# Nanobody mutations against a VapC toxin

The nanobody covers a mostly helical surface of a VapC family PIN domain ribonuclease from Polynucleobacter, where hydrophobic side chains lie among charged ones. Every structure and effect described here is predicted, and none comes from measurement.

Target sequence: MDFVLDNSIVMRWLFDDGGTKDRQYSETILNSIVAGTYTPIAPGIWPLEIANVISRAEAMGQIEEMRSAHFLEIIREMGVTTEPVSQSVCFGGVLHLARAYKLSSYDSAYLELAMRQGIPLATLDKDLIGAMKKVGVPRLLV

Starting nanobody: QVQLVESGGGLVQVGGSLRLSCVVSGSILSLYDMGWYRQAPGKRREMVADIRSNGSTNYAGSVKGRFTISRDNAKKTSYLQMNNVKPEDTGVYYCRLLWLREYWGQGTQVTVSS

Folding the sequences together gives this model.
Amino acid sequence: MDFVLDNSIVMRWLFDDGGTKDRQYSETILNSIVAGTYTPIAPGIWPLEIANVISRAEAMGQIEEMRSAHFLEIIREMGVTTEPVSQSVCFGGVLHLARAYKLSSYDSAYLELAMRQGIPLATLDKDLIGAMKKVGVPRLLV
Amino acid sequence: QVQLVESGGGLVQVGGSLRLSCVVSGSILSLYDMGWYRQAPGKRREMVADIRSNGSTNYAGSVKGRFTISRDNAKKTSYLQMNNVKPEDTGVYYCRLLWLREYWGQGTQVTVSS
């Protein structure tokens, strides 16, 4: 079953930070991907967000480049399919969701994809969860 | 969750042989590195051998030619074959897994007696 994978989940795998519920949720999503029960997809901005977090963490001395490279190879192995976000989708549905629910355009891209595909979204982001409830996008495994 | 279980430790005479095993349990993909570290009393934990997902190996100078690391990917298992053991090989041997993060086993005691 397909679902939209938010960057917040991926970052929880790398850093293993935050509260117990959030860590357990992200681990459950991870196990489901590895078992092949759920198939992750993401909008095209997803790899840029990962690269941004990793580059900042390296600059702050939180993670070494060799460790980051290994992590990214594992992420590649998971086979997350990215869907390009066309100009018409960005200026259309993505912008409208950002306006209506006071989301960043980046968060709105995840929500727009989930809505258009009729599939759940996995996220730890509180603002995104709130918008998901309003538009009727289920949160994966919740 | 990913867990590591070592086995095969125990008492071995100088010049003897011992084989350690480490089994990975839990949901894991194929791109992981495995290794063996050891800690003698009063010393820091030190690398003994490692083996990457592609099979390439690396050894500490003190064990090169005597120890052999191998892996069985189907069983998610790493082996450390210890030959011609010496008293300085005594210590707790820890399995190490590098996947999304670094994972460690509980350790297995190896004691080399004369």

Numbering runs sequentially along each chain, without an antibody scheme. Initially, the nanobody's CDR1 loop lies against target residues including Val34 and Glu77, while CDR3 reaches Trp13, Asp16, Leu30, His70 and Ile74. Each candidate is made from, and compared with, the incumbent, the best design so far.

## D33T and W99L

What happens with D33T in CDR1 and W99L in CDR3?

The candidate ranks about level, so the incumbent stays. Leu99 keeps tryptophan's contacts with target Val34 and Ile74 but loses Leu30 and the backbone hydrogen bond to His70. Thr33 gives up only a marginal contact. Elsewhere, binder Ile28 gains a backbone bond to target Val34, which may help offset losses in both loops.

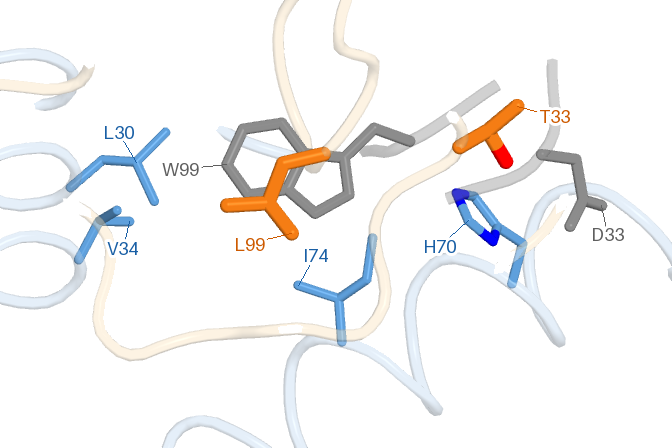
W99L and D33T near target Leu30, Val34, His70 and Ile74, with old side chains gray, new ones orange and target residues blue. Each close-up shows one of several predicted models, with close polar atoms joined by dashes; the discussion ignores those that don't recur across predictions.

## S30K and R101P

How does the nanobody fare with S30K in CDR1 and R101P in CDR3?

It ranks far worse and cannot be placed reliably on the target. In the incumbent, Ser30 hydrogen-bonds to target Glu77, while Arg101 forms a salt bridge with target Asp16 and bonds to the Trp13 backbone. Proline can supply neither arginine interaction, though either mutation could be responsible.

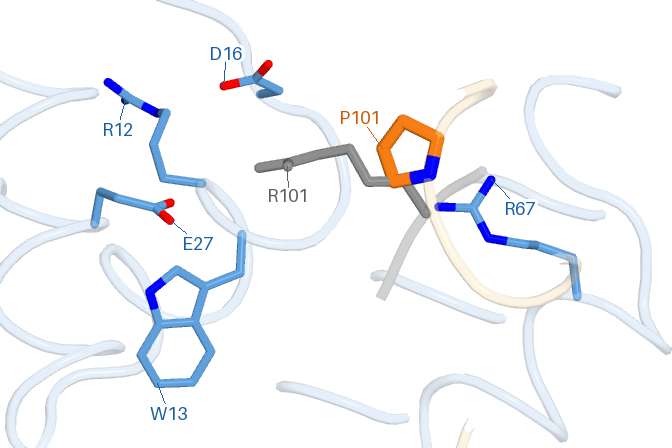
R101P laid onto the incumbent's pose, near target Trp13, Asp16 and Glu27.

## L31F and R101L

What follows from pairing L31F with R101L?

Binding is predicted to diminish sharply, and no dependable complex emerges. The incumbent's Leu31, in CDR1, rests against target Glu73, Ile74 and Glu77, where phenylalanine adds bulk. Leu101 lacks the charge that pairs arginine with target Asp16, a plausible cost.

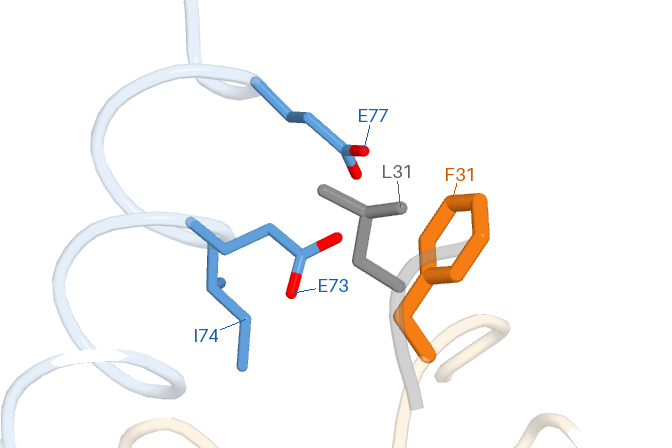
L31F beside target Glu73, Ile74 and Glu77.

## S27T and R101L

What if R101L comes with S27T?

This candidate ranks far lower, with its placement uncertain. Threonine is a modest change to CDR1's Ser27, which touches target Asn31 and Val34. Suspicion therefore falls on Leu101, shared with the previous candidate, although it is not tested alone.

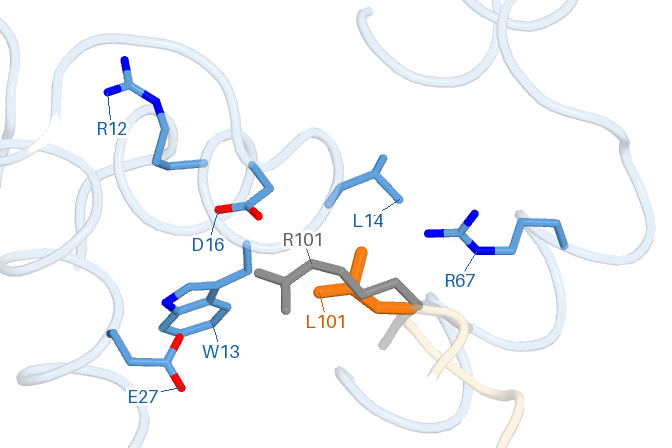
R101L superimposed on the incumbent's pose, near target Trp13, Asp16 and Glu27.

## S30A and L98M

Where do S30A and L98M leave the design?

They are predicted to impair binding. Ala30 retains the backbone hydrogen bond to target Glu77 but has no hydroxyl for the side-chain bond. In CDR3, Met98 preserves the contacts with target His70 and adds Arg67. The lost bond may outweigh the added packing.

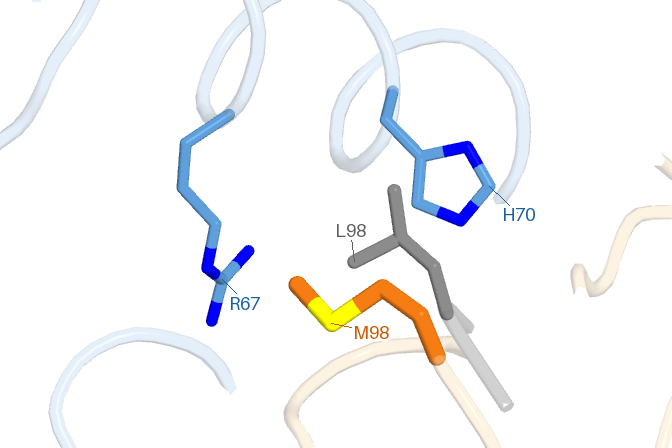
L98M next to target Arg67 and His70.

## L31I and W99Y

What do L31I and W99Y do together?

They are predicted to improve binding, and both pass into the new incumbent. Ile31 keeps leucine's contacts with target Glu73, Ile74 and Glu77. Tyr99 holds the backbone bond to target His70 and still meets Ile74, but no longer reaches Leu30 or Val34. These contacts do not explain the gain.

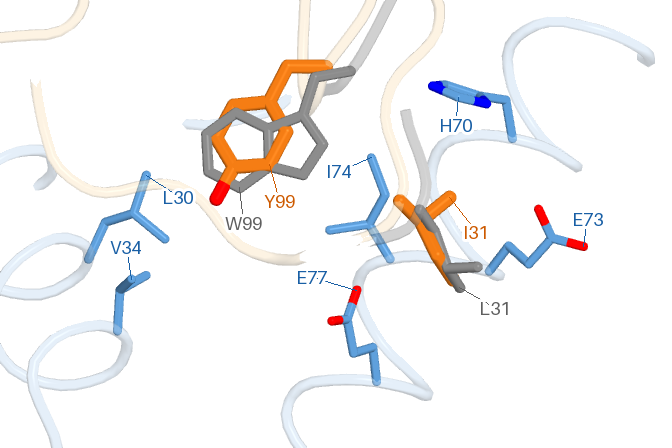
L31I and W99Y among target Leu30, Val34, His70, Glu73, Ile74 and Glu77.

## S27R and I31Y

How does CDR1 respond to S27R and I31Y?

The ranking is essentially unchanged, and neither mutation is kept. Arg27 adds target Ala35 to serine's Val34 contact. Tyr31 trades packing against target Glu77 for His70 while keeping its backbone bond, and binder Asp33 also settles against His70. Both mutated positions appear to have room for larger side chains.

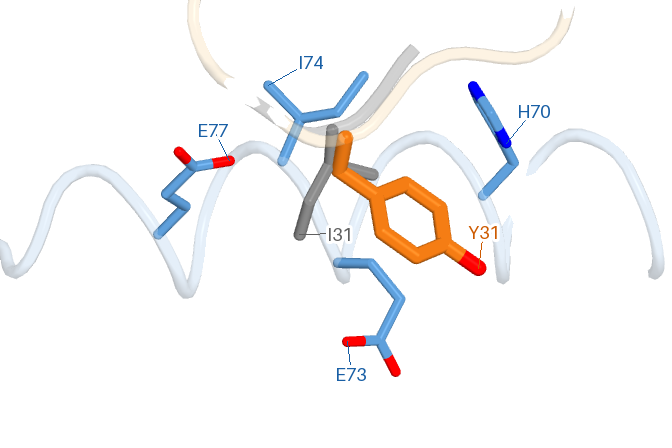
I31Y with target His70, Glu73, Ile74 and Glu77.

## S27G and R101V

What is the effect of S27G with R101V?

The pair is predicted to impair binding severely, leaving no trustworthy arrangement. In this incumbent, Arg101 forms salt bridges with both Asp16 and Glu27 of the target, which short, neutral valine cannot do. Gly27 also removes a side chain beside target Val34 and may loosen CDR1.

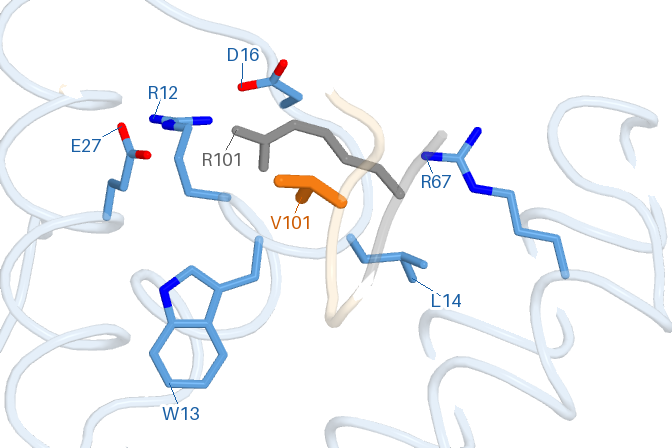
R101V near target Trp13, Asp16 and Glu27.

## L29S and R101G

How do L29S and R101G compare with the incumbent?

They rank far worse, with no convincing fit to the target. Binder Leu29 lies against target Val34, Glu77 and Met78, a largely nonpolar patch that serine probably covers poorly. Glycine meanwhile removes the whole Arg101 side chain, so both loops may lose an anchor.

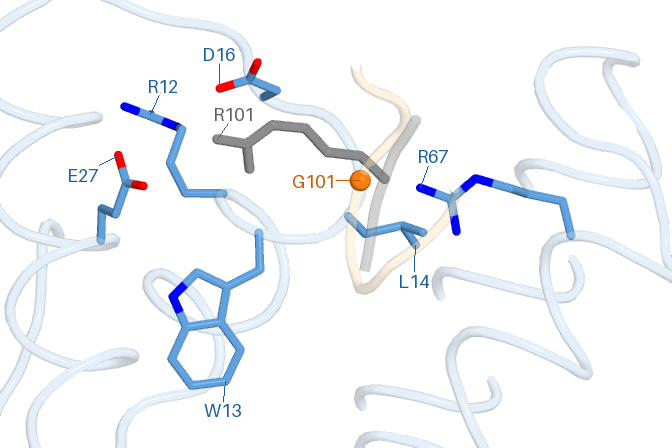
R101G beside target Trp13, Asp16 and Glu27.

## S27Y and L29N

What comes of S27Y together with L29N?

Predicted binding diminishes greatly, and the complex is uncertain even with binder Arg101 intact. Asparagine puts a polar amide where leucine meets target Val34 and Met78, probably an unfavorable exchange. Tyr27 could contribute too, although that position accepted bulky arginine earlier.

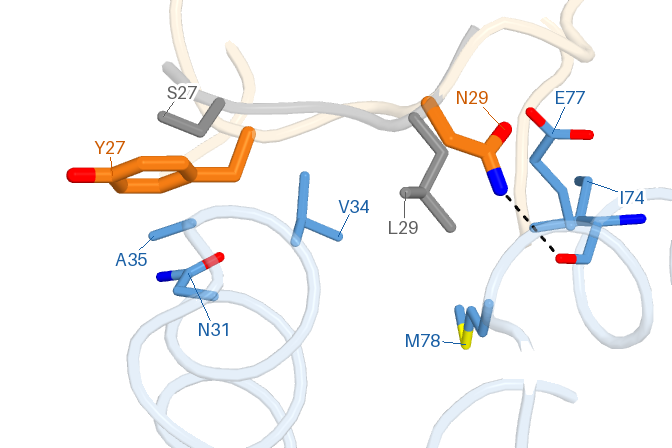
L29N and S27Y near target Asn31, Val34, Glu77 and Met78.

## Y32F and D33S

How does a candidate carrying Y32F and D33S fare?

It ranks lower. Both CDR1 positions only graze target His70, before and after, while binder Ser27 loses its contact with target Val34. An effect on loop shape is possible, but the contacts offer little explanation.

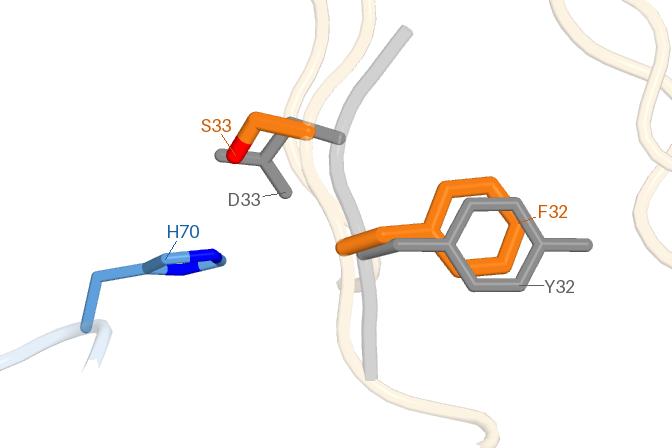
Y32F and D33S beside target His70.

## I31L and R101Y

What results from I31L and R101Y?

The candidate ranks far lower and finds no reliable position on the target. Leu31 restores a residue the starting design accommodates, which points toward Tyr101. Its rigid, neutral ring cannot replace the salt bridges to target Asp16 and Glu27, and it may fit poorly there.

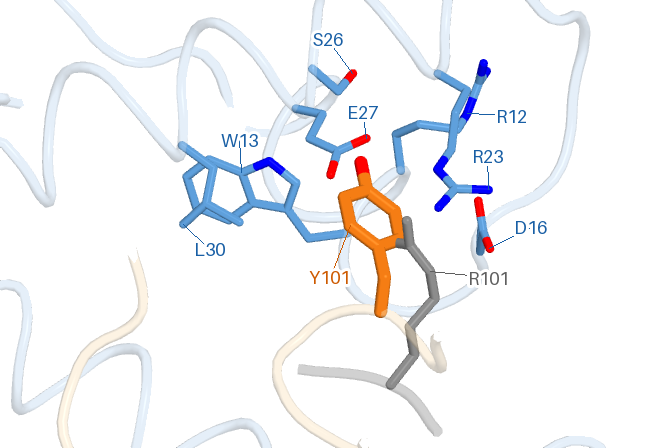
R101Y among target Trp13, Asp16, Arg23, Glu27 and Leu30.

## I28L and Y99K

What changes with I28L in CDR1 and Y99K in CDR3?

Binding is predicted to diminish steeply, and the binding mode is unclear. The incumbent's Ile28 only brushes target Val34, whereas its Tyr99 leans on target Ile74. Charged lysine probably suits that hydrophobic neighbor poorly, though Leu28 might also disturb CDR1.

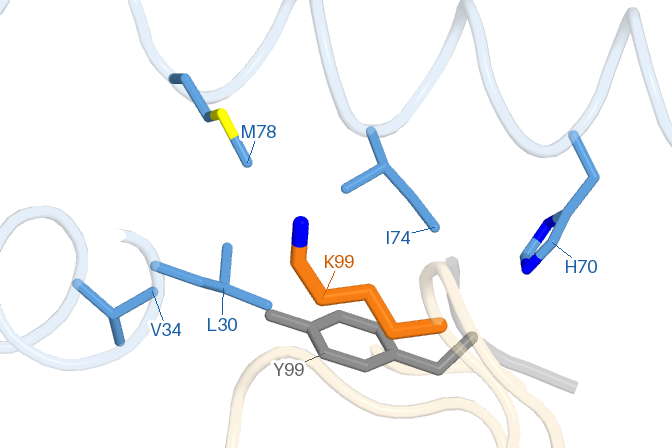
Y99K near target Leu30, Val34, His70, Ile74 and Met78.

## L100V and R101M

How does CDR3 respond to L100V and R101M?

The pair is predicted to boost binding, and this candidate becomes the incumbent. Val100 keeps target Trp13, Leu30 and Ile74, loses Phe71 and gains a backbone hydrogen bond to Arg67. Met101 gives up arginine's polar bonds and instead lies along target Trp13, Arg23, Glu27 and Leu30.

Elsewhere, binder Tyr99 gains a backbone bond to target Arg67, and binder Tyr103 bonds to target Glu27. Some contacts lapse, including binder Leu98's backbone bond to target His70. The loop seems to resettle, with flexible methionine supplying packing in place of charge, but neither mutation can be credited alone.

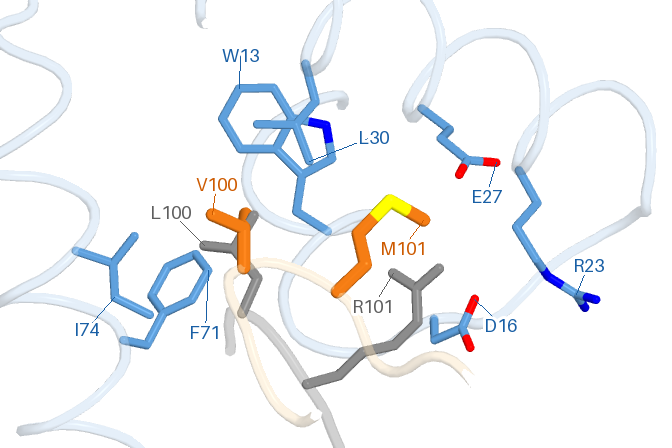
L100V and R101M among target Trp13, Asp16, Arg23, Glu27, Leu30, Phe71 and Ile74.

## Y99I and M101L

Where do Y99I and M101L take the design?

It ranks far worse, without a credible bound structure, so the incumbent stands. Ile99 replaces the ring beside target Ile74 with a chain branched near the backbone. Leu101 is hydrophobic like methionine but shorter and branched, and may not fit along target Trp13 and Arg23.

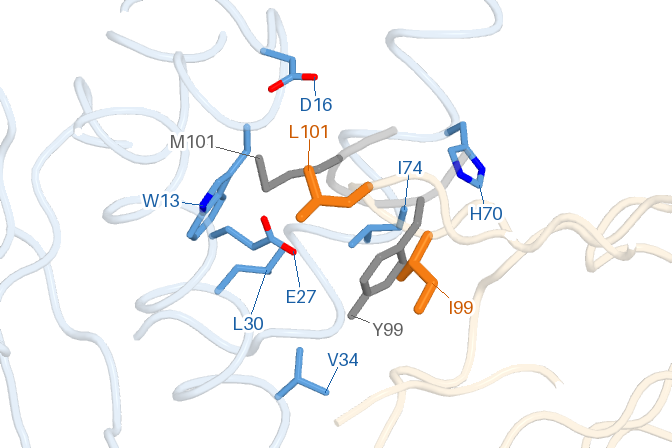
M101L and Y99I near target Trp13, Glu27, Leu30, His70 and Ile74.

## What the target asks of a binder

The best design carries L31I, W99Y, L100V and R101M. It ranks far higher than the start, and its interface is predicted with confidence.

Final nanobody: QVQLVESGGGLVQVGGSLRLSCVVSGSILSIYDMGWYRQAPGKRREMVADIRSNGSTNYAGSVKGRFTISRDNAKKTSYLQMNNVKPEDTGVYYCRLLYVMEYWGQGTQVTVSS

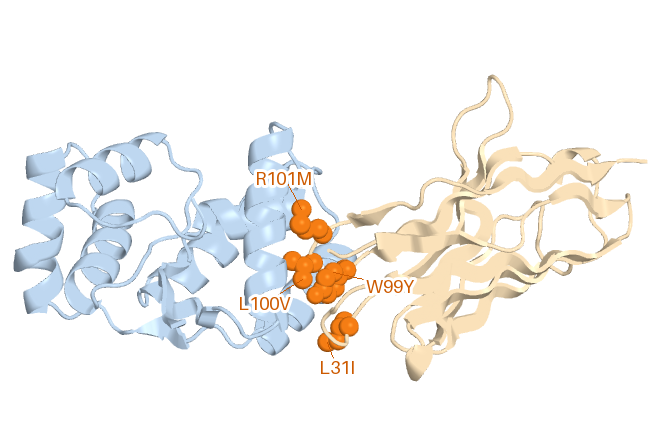
The final complex, with the target pale blue, the binder pale orange and side chains that differ from the start as orange spheres.

Because mutations come in pairs, preferences at single positions are inferences. In CDR1, the predictions favor hydrophobic Leu29 against target Val34 and Met78, and the Ser30 hydroxyl for target Glu77. Binder Ile31 covers target Glu73 and Ile74, though leucine and tyrosine also appear to fit.

In CDR3, they favor Tyr99 against target Ile74 and compact, nonpolar Val100 against target Trp13, Leu30 and Ile74, both with backbone bonds to target Arg67. Binder Tyr103 adds a hydrogen bond to target Glu27. Binder position 101 seems to need a long, flexible side chain, either arginine for salt bridges or, alongside Val100, methionine for packing.

The predictions disfavor candidates with proline, glycine, valine, leucine or tyrosine at binder position 101, polar residues at 29, lysine or isoleucine at 99, no hydroxyl at 30, or Y32F with D33S. On this surface, side-chain shape appears to matter as well as hydrophobicity.